# Antibody variants against a mixed-charge surface of an HTH cro/C1-type protein

A surface that mixes opposite charges with nonpolar patches poses a chemical problem: a binder must cover the nonpolar groups while compensating each charged group for the water it loses. This site on an HTH cro/C1-type domain-containing protein was such a surface, with acidic and basic side chains interspersed among leucines and an isoleucine on helices and loops.

Target sequence: MIISNLAVLLAERKLKVADLVRSTGINKSTLHKLYNDESVRIDFETIDKICIALDVEVGDLLIFKKNDNNQNDKD

Starting antibody Fv: VH: QVQLVQSGAEVKKPGASVKVSCKASGYTSTIVYIHWVRQAPGQGLEWMGYIIPHSGRTKYNEKFKGKATMTSDTSASTAYMELSSLRSDDTAVYYCARPSDDTKALAYWGQGTTVTVSS VL: DIVMTQSPSTLSASVGDRVTITCKASQSVNKYLAWYQQKPGKAPKLLISDATSLQSGVPSRFSGSGSGTEFTLTISSLQPDDFATYFCQQVKYPSKTFGQGTKLEIK

Modelled complex:
Amino acid sequence: MIISNLAVLLAERKLKVADLVRSTGINKSTLHKLYNDESVRIDFETIDKICIALDVEVGDLLIFKKNDNNQNDKD
Amino acid sequence: QVQLVQSGAEVKKPGASVKVSCKASGYTSTIVYIHWVRQAPGQGLEWMGYIIPHSGRTKYNEKFKGKATMTSDTSASTAYMELSSLRSDDTAVYYCARPSDDTKALAYWGQGTTVTVSS
Amino acid sequence: DIVMTQSPSTLSASVGDRVTITCKASQSVNKYLAWYQQKPGKAPKLLISDATSLQSGVPSRFSGSGSGTEFTLTISSLQPDDFATYFCQQVKYPSKTFGQGTKLEIK
């Protein structure tokens, strides 16, 4: 499962979603969904703008985690 | 118009410390990074680290951990870099710089501060 | 750490020459490569960001190319104002490493 790390990255920098909206021009609704880990898709351009603004890599922003309930026949 | 204005030249003895200032002006509503870059006489550029003045968050080049301390005063729109336990090989020009909103590259530079360490 | 290697270290050229400076990264920095110009006693000036993007106010005779590990700065017709030292910098990884510089001298 891919999860958003945006909330952590902003907290580390003492930034709010509004700060990122002003810096990047990305739609507020898009960033709030990403912040709340509610996004189902994201444009490469949006990823690029966030990574530039926060000085991070894609793998710092979007994290692949194994399914917590699916660990090789673990009932 | 983005401007970065640095404090004046310093002459220090070995073992002393120095604090260089970088006053930033001319920008609105952007996330701000203030980078510090060193250039020893006749040498190339060396990235030292940055500070995000808003949060005080820092990132240091490993070479300068323990030597350099970056701080900021947001009420004065000023970033600082302090060098401790100065040695003669700390003699250099120290620049502050920052990226623009659309690149990680350093678009704006201060005029540089010359620090001379001699006995 | 990422090593950025420029070549040549010194380049002698005449006004009107086409000049090429190379920067090699020890691992891929994708497009996150910048070029700077520095004259004696002055701060560096950003010429090119993202490997190929010319900064506002920089003459069109300057161009950048490359991606990944190998990058080139080209001055198509050298002017007297272009004699300076040129630096590349990778801005992908936390070390933000500069190349060692290329001094462009009048022949």

All structures and effects on binding were computed, not measured. The prefixes H: and L: mark the antibody's heavy and light chains, and unprefixed residues belong to the target. Numbering is sequential along each chain. Each variant carried one edit and was compared with the reference, the best design up to that point.

## CDR-H2 and CDR-H3

Changing H:histidine 54 to serine left the ranking about the same. The histidine, in CDR-H2, lay against target Lys14 and hydrogen-bonded to its backbone, whereas the serine bonded to the backbone of Arg13. Elsewhere, gains such as a salt bridge from H:Lys59 to Asp55 may have offset losses such as the bond from H:Lys104 to the Val56 backbone. The starting design remained the reference.

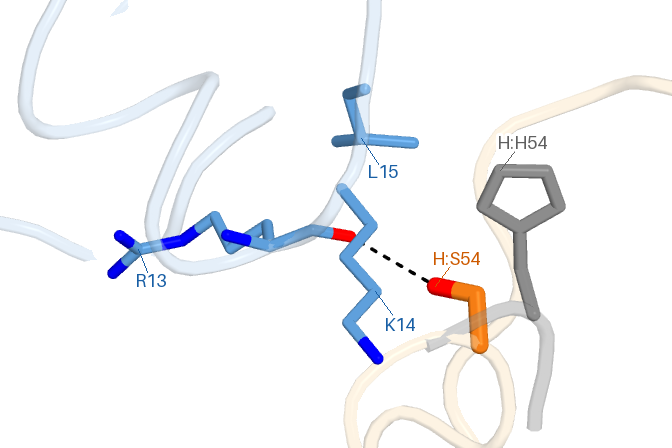
H:histidine 54 to serine beside target Arg13, Lys14 and Leu15, with the old side chain in gray, the new one in orange and target residues in blue. In every panel, a dashed line is a polar contact in that particular model; the discussion ignores those that don't recur across predictions.

The edit of H:serine 55 to phenylalanine was expected to reduce affinity and was not kept. The serine had hydrogen-bonded to the Arg13 backbone while resting against Arg13 and Lys14. Phenylalanine could not be placed reliably, so a poor fit of its ring in this close approach was only an inference.

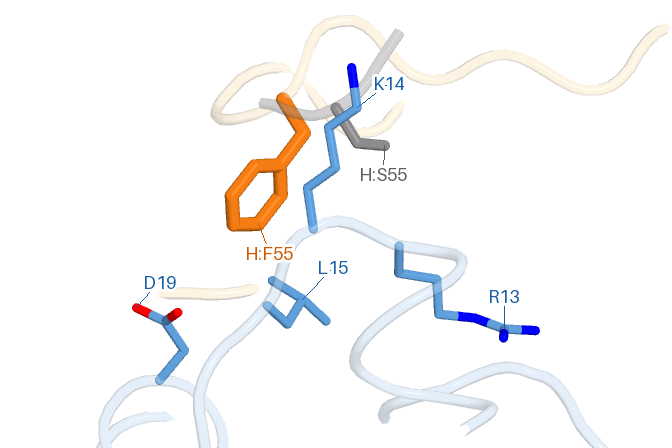
H:serine 55 to phenylalanine, with target Arg13, Lys14, Leu15 and Asp19.

Replacing H:arginine 57 with alanine gave a variant that ranked higher and became the reference. The arginine had contacted Glu12 and Arg13, bringing its positive charge close to that of Arg13. Alanine sat against Arg13 and Lys14, and H:Ile31 gained contact with Asp19. Relief of repulsion at this basic patch was the likely benefit.

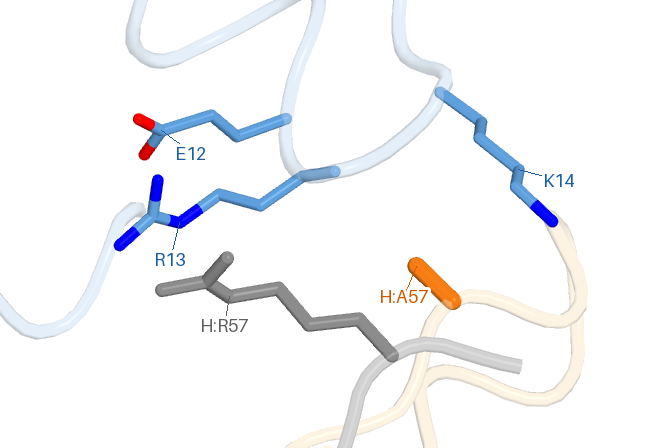
H:arginine 57 to alanine, with target Glu12, Arg13 and Lys14.

In CDR-H3, H:aspartate 102 to serine scored level with the reference and was not carried forward. Both side chains only grazed target Ile52, which suggested that the charge contributed little. A lost contact between H:Tyr33 and Ala53 had no evident cost.

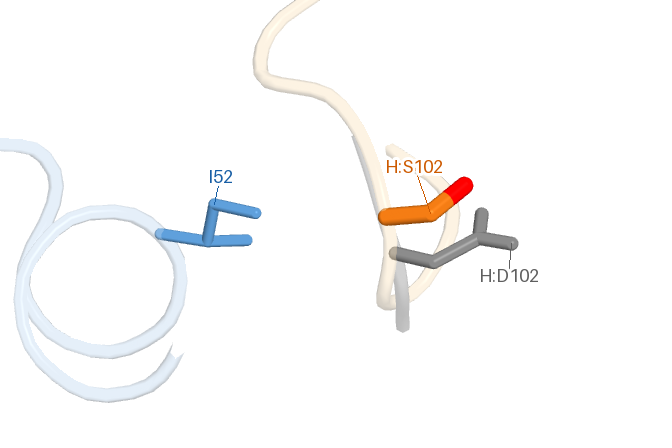
H:aspartate 102 to serine, with target Ile52.

Back in CDR-H2, the variant changing H:serine 55 to aspartate was predicted to bind much more weakly and was set aside. Serine had supplied the bond to the Arg13 backbone and contact with Lys14, while the placement of aspartate was uncertain. An acid might seem suited to a basic patch, but neither a carboxylate nor the earlier phenyl ring can donate a hydrogen bond as serine does. Both results were consistent with a need for a small hydroxyl-bearing residue.

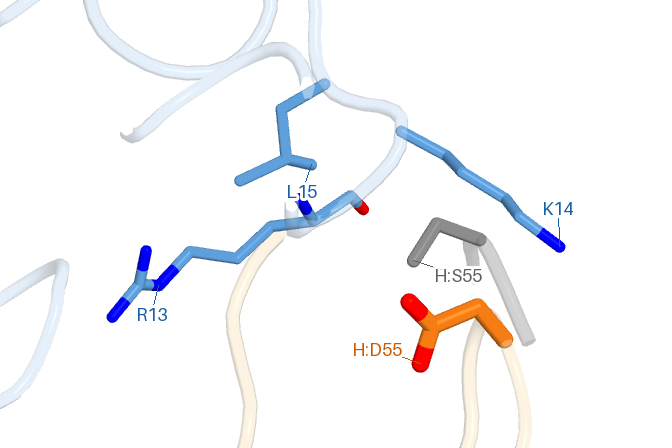
H:serine 55 to aspartate, with target Arg13, Lys14 and Leu15.

## The heavy-chain periphery

The CDR-H1 edit of H:threonine 30 to arginine made no appreciable difference to the ranking, and the reference stood. Threonine's contact with Asp19 gave way to a hydrogen bond with the Ser23 backbone, apparently an even exchange along the target helix.

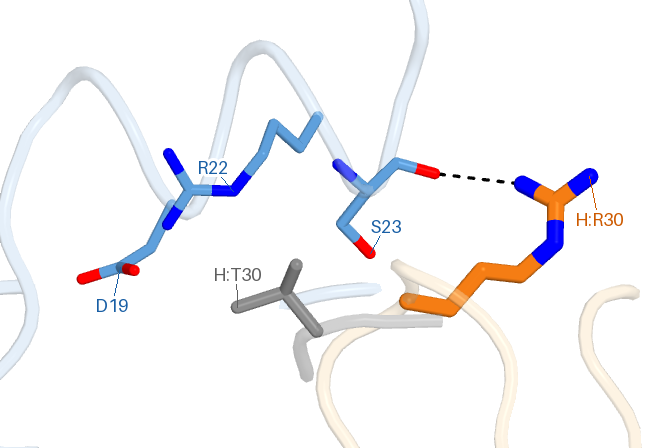
H:threonine 30 to arginine, with target Asp19, Arg22 and Ser23.

With H:proline 53 changed to leucine, the variant scored far above the reference and replaced it. Neither residue made persistent contact with the target, so the contacts did not explain the gain. Proline restricts the backbone, and its removal may have let CDR-H2 settle more favorably.

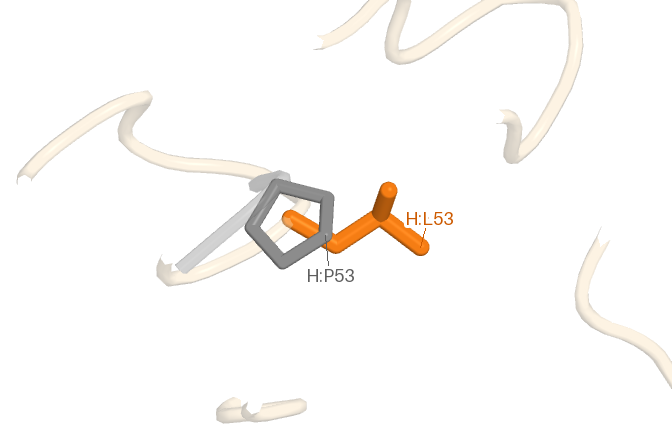
H:proline 53 to leucine, with no target residue near enough to be drawn.

## The light-chain loops and CDR-H2

Changing L:valine 91 to arginine in CDR-L3 made binding far less likely, by the model, so valine was retained. Valine had only brushed Asp55, and arginine only brushed Glu57. Elsewhere, Asp55 lost its hydrogen bond with H:Tyr50 and its salt bridge with H:Lys104, and H:Ile31 lost contact with Asp19. New contacts from H:Lys104 to target Ile52 and from L:Tyr32 to Glu57 evidently did not compensate. The long side chain may have disturbed the residues gathered around Asp55.

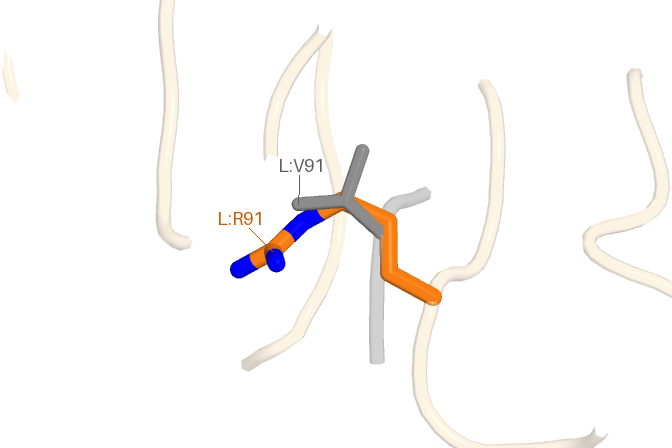
L:valine 91 to arginine, with no target residue within drawing range.

In CDR-H2, H:isoleucine 52 to aspartate ranked far lower and was dropped. Isoleucine had nestled against Arg13 and Leu15, whereas aspartate scarcely reached Leu15. H:Ala57 also lost contact with Lys14, and H:Ile31 with Asp19, although H:Tyr50 gained packing against Asp55. The position appeared to need nonpolar bulk more than a charge opposite to that of Arg13.

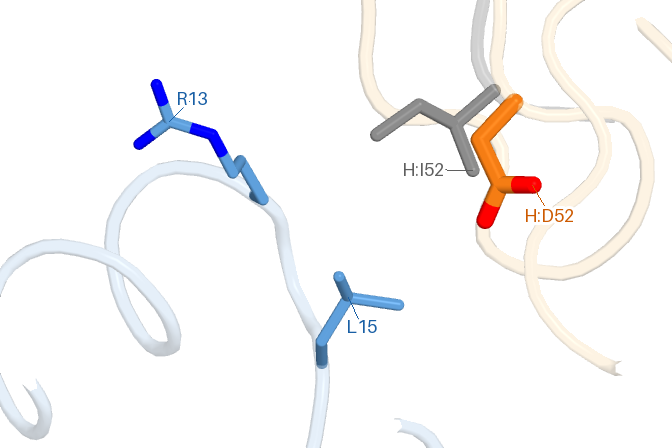
H:isoleucine 52 to aspartate, with target Arg13 and Leu15.

The CDR-L1 edit of L:tyrosine 32 to arginine was expected to enhance affinity and was adopted into the reference. Tyrosine had made only glancing contact with Glu57 in the preceding reference. Arginine lay against that glutamate and formed a salt bridge with it, and H:Tyr50 gained packing against Asp55. The new charge pair probably accounted for the improvement.

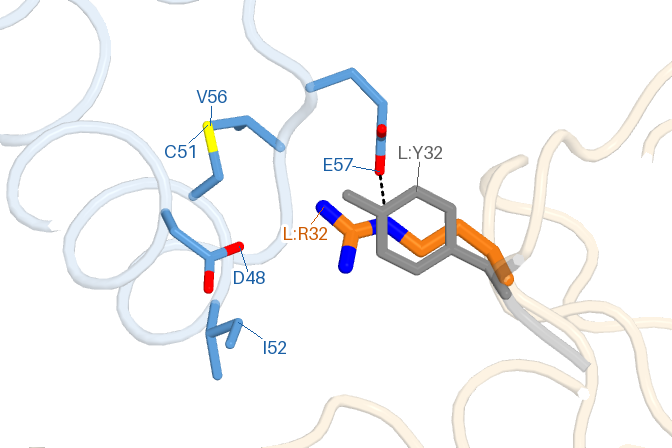
L:tyrosine 32 to arginine, with target Asp48, Cys51, Ile52, Val56 and Glu57.

A variant changing L:lysine 96 to aspartate scored far below the reference, which was kept. The CDR-L3 lysine had formed a salt bridge with Asp55, while aspartate found no lasting partner on the target. H:Tyr50 also lost its hydrogen bond and packing with Asp55, and L:Arg32 its packing with Glu57. Reversing the charge opposite this acidic loop probably unsettled the surrounding network.

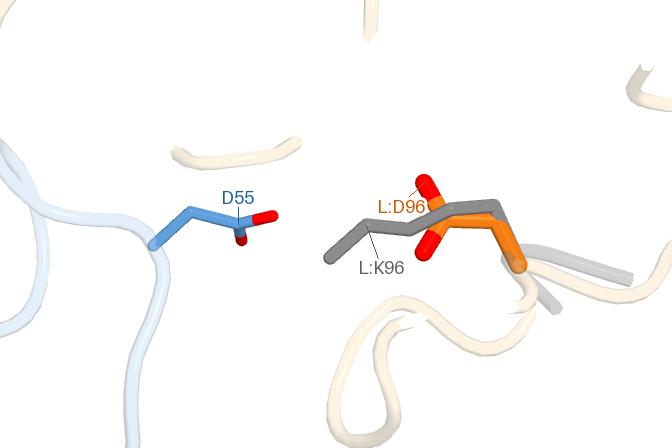
L:lysine 96 to aspartate, with target Asp55.

Editing L:arginine 32 to lysine led to weaker predicted binding, so arginine stayed. Lysine preserved the charge but made only marginal contact with Glu57, without the salt bridge or packing. A new bond from H:Thr30 to the Ser23 backbone did not make up the difference. Together with the tyrosine result, this suggested that the reach and broad guanidinium group of arginine mattered beyond charge alone.

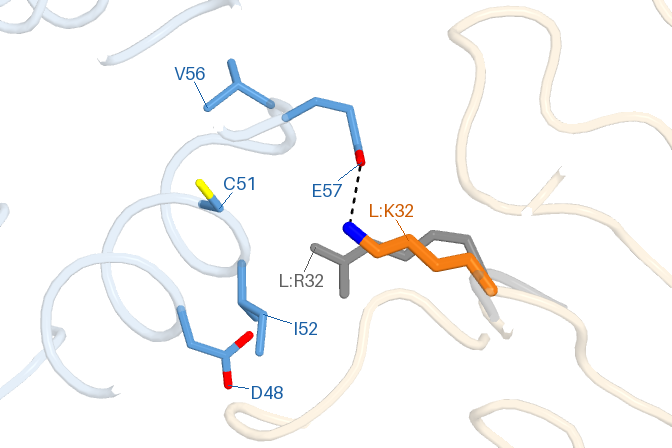
L:arginine 32 to lysine, with target Asp48, Cys51, Ile52, Val56 and Glu57.

## CDR-H3 and the target surface around Ile52

The edit of H:lysine 104 to asparagine was expected to reduce affinity sharply and was not retained. Lysine had formed salt bridges with both Asp55 and Glu57, hydrogen-bonded to the Val56 backbone and lain against target Ile52 and Asp55. The shorter, neutral asparagine offered only a hydrogen bond to the Ile52 backbone. H:Tyr50 lost its hold on Asp55 and L:Arg32 its packing against Glu57, suggesting that the lysine also helped organize neighboring contacts.

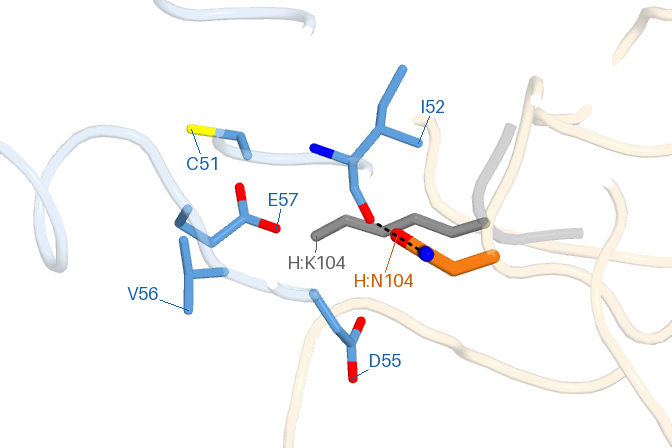
H:lysine 104 to asparagine, with target Cys51, Ile52, Asp55, Val56 and Glu57.

When H:aspartate 102 was changed to phenylalanine, the variant ranked alongside the reference and did not replace it. The ring, like aspartate and serine, merely skirted target Ile52, although H:Tyr33 gained contact with Leu54. The position seemed too peripheral for side-chain chemistry to matter much.

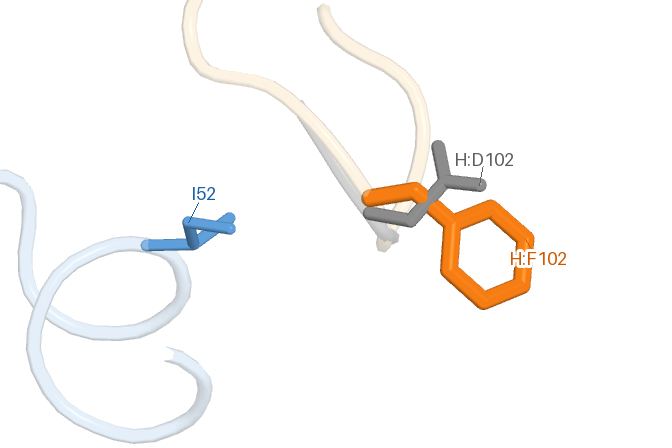
H:aspartate 102 to phenylalanine, with target Ile52.

By the model, changing H:lysine 104 to tyrosine made the antibody much less likely to bind, and the reference was unchanged. Tyrosine kept the contacts with target Ile52 and Asp55 and the bond to the Val56 backbone, and it added packing and a backbone hydrogen bond at Cys51. However, both of the lysine's salt bridges disappeared, as did the contacts of H:Tyr50 with Asp55. As with asparagine, neutral contacts apparently could not substitute for the positive charge.

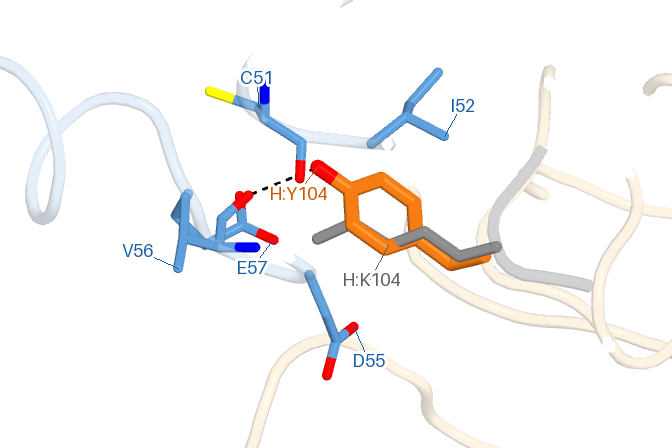
H:lysine 104 to tyrosine, with target Cys51, Ile52, Asp55, Val56 and Glu57.

## The whole interface

The best design combined H:arginine 57 to alanine, H:proline 53 to leucine and L:tyrosine 32 to arginine. It ranked far higher than the starting design, and its interface was predicted with confidence.

Final sequence: VH: QVQLVQSGAEVKKPGASVKVSCKASGYTSTIVYIHWVRQAPGQGLEWMGYIILHSGATKYNEKFKGKATMTSDTSASTAYMELSSLRSDDTAVYYCARPSDDTKALAYWGQGTTVTVSS VL: DIVMTQSPSTLSASVGDRVTITCKASQSVNKRLAWYQQKPGKAPKLLISDATSLQSGVPSRFSGSGSGTEFTLTISSLQPDDFATYFCQQVKYPSKTFGQGTKLEIK

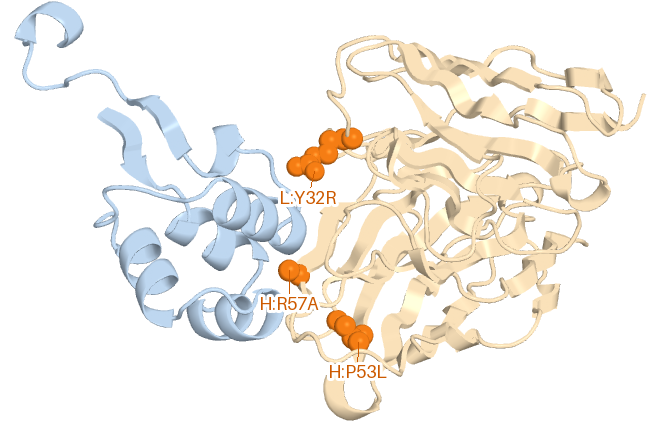
The final complex, with the target in pale blue, the binder in pale orange and side chains that differ from the start as orange spheres.

The predictions favored a binder that met the target's acidic loop with well-placed positive charges: H:Lys104 bridging Asp55 and Glu57, L:Lys96 at Asp55, and arginine rather than lysine at L:32 for Glu57. H:Tyr50 added a hydrogen bond to Asp55, H:Tyr33 bonded to the Ala53 and Leu54 backbone, and H:Ile31 covered Leu15 and Leu20, though these three were never edited. Opposite the basic Arg13 and Lys14, the predictions favored uncharged residues: nonpolar H:Ile52, hydrogen-bonding H:Ser55 and compact H:Ala57. Leucine was preferred to proline at H:53 despite having no stable contact, while H:30, H:54 and H:102 tolerated the substitutions tried.

The predictions disfavored arginine at H:57 or L:91, aspartate at H:52, H:55 or L:96, a bulky ring at H:55, and neutral replacements for H:Lys104. A complementary charge appeared to help only where it could reach its partner without displacing existing packing and hydrogen bonds.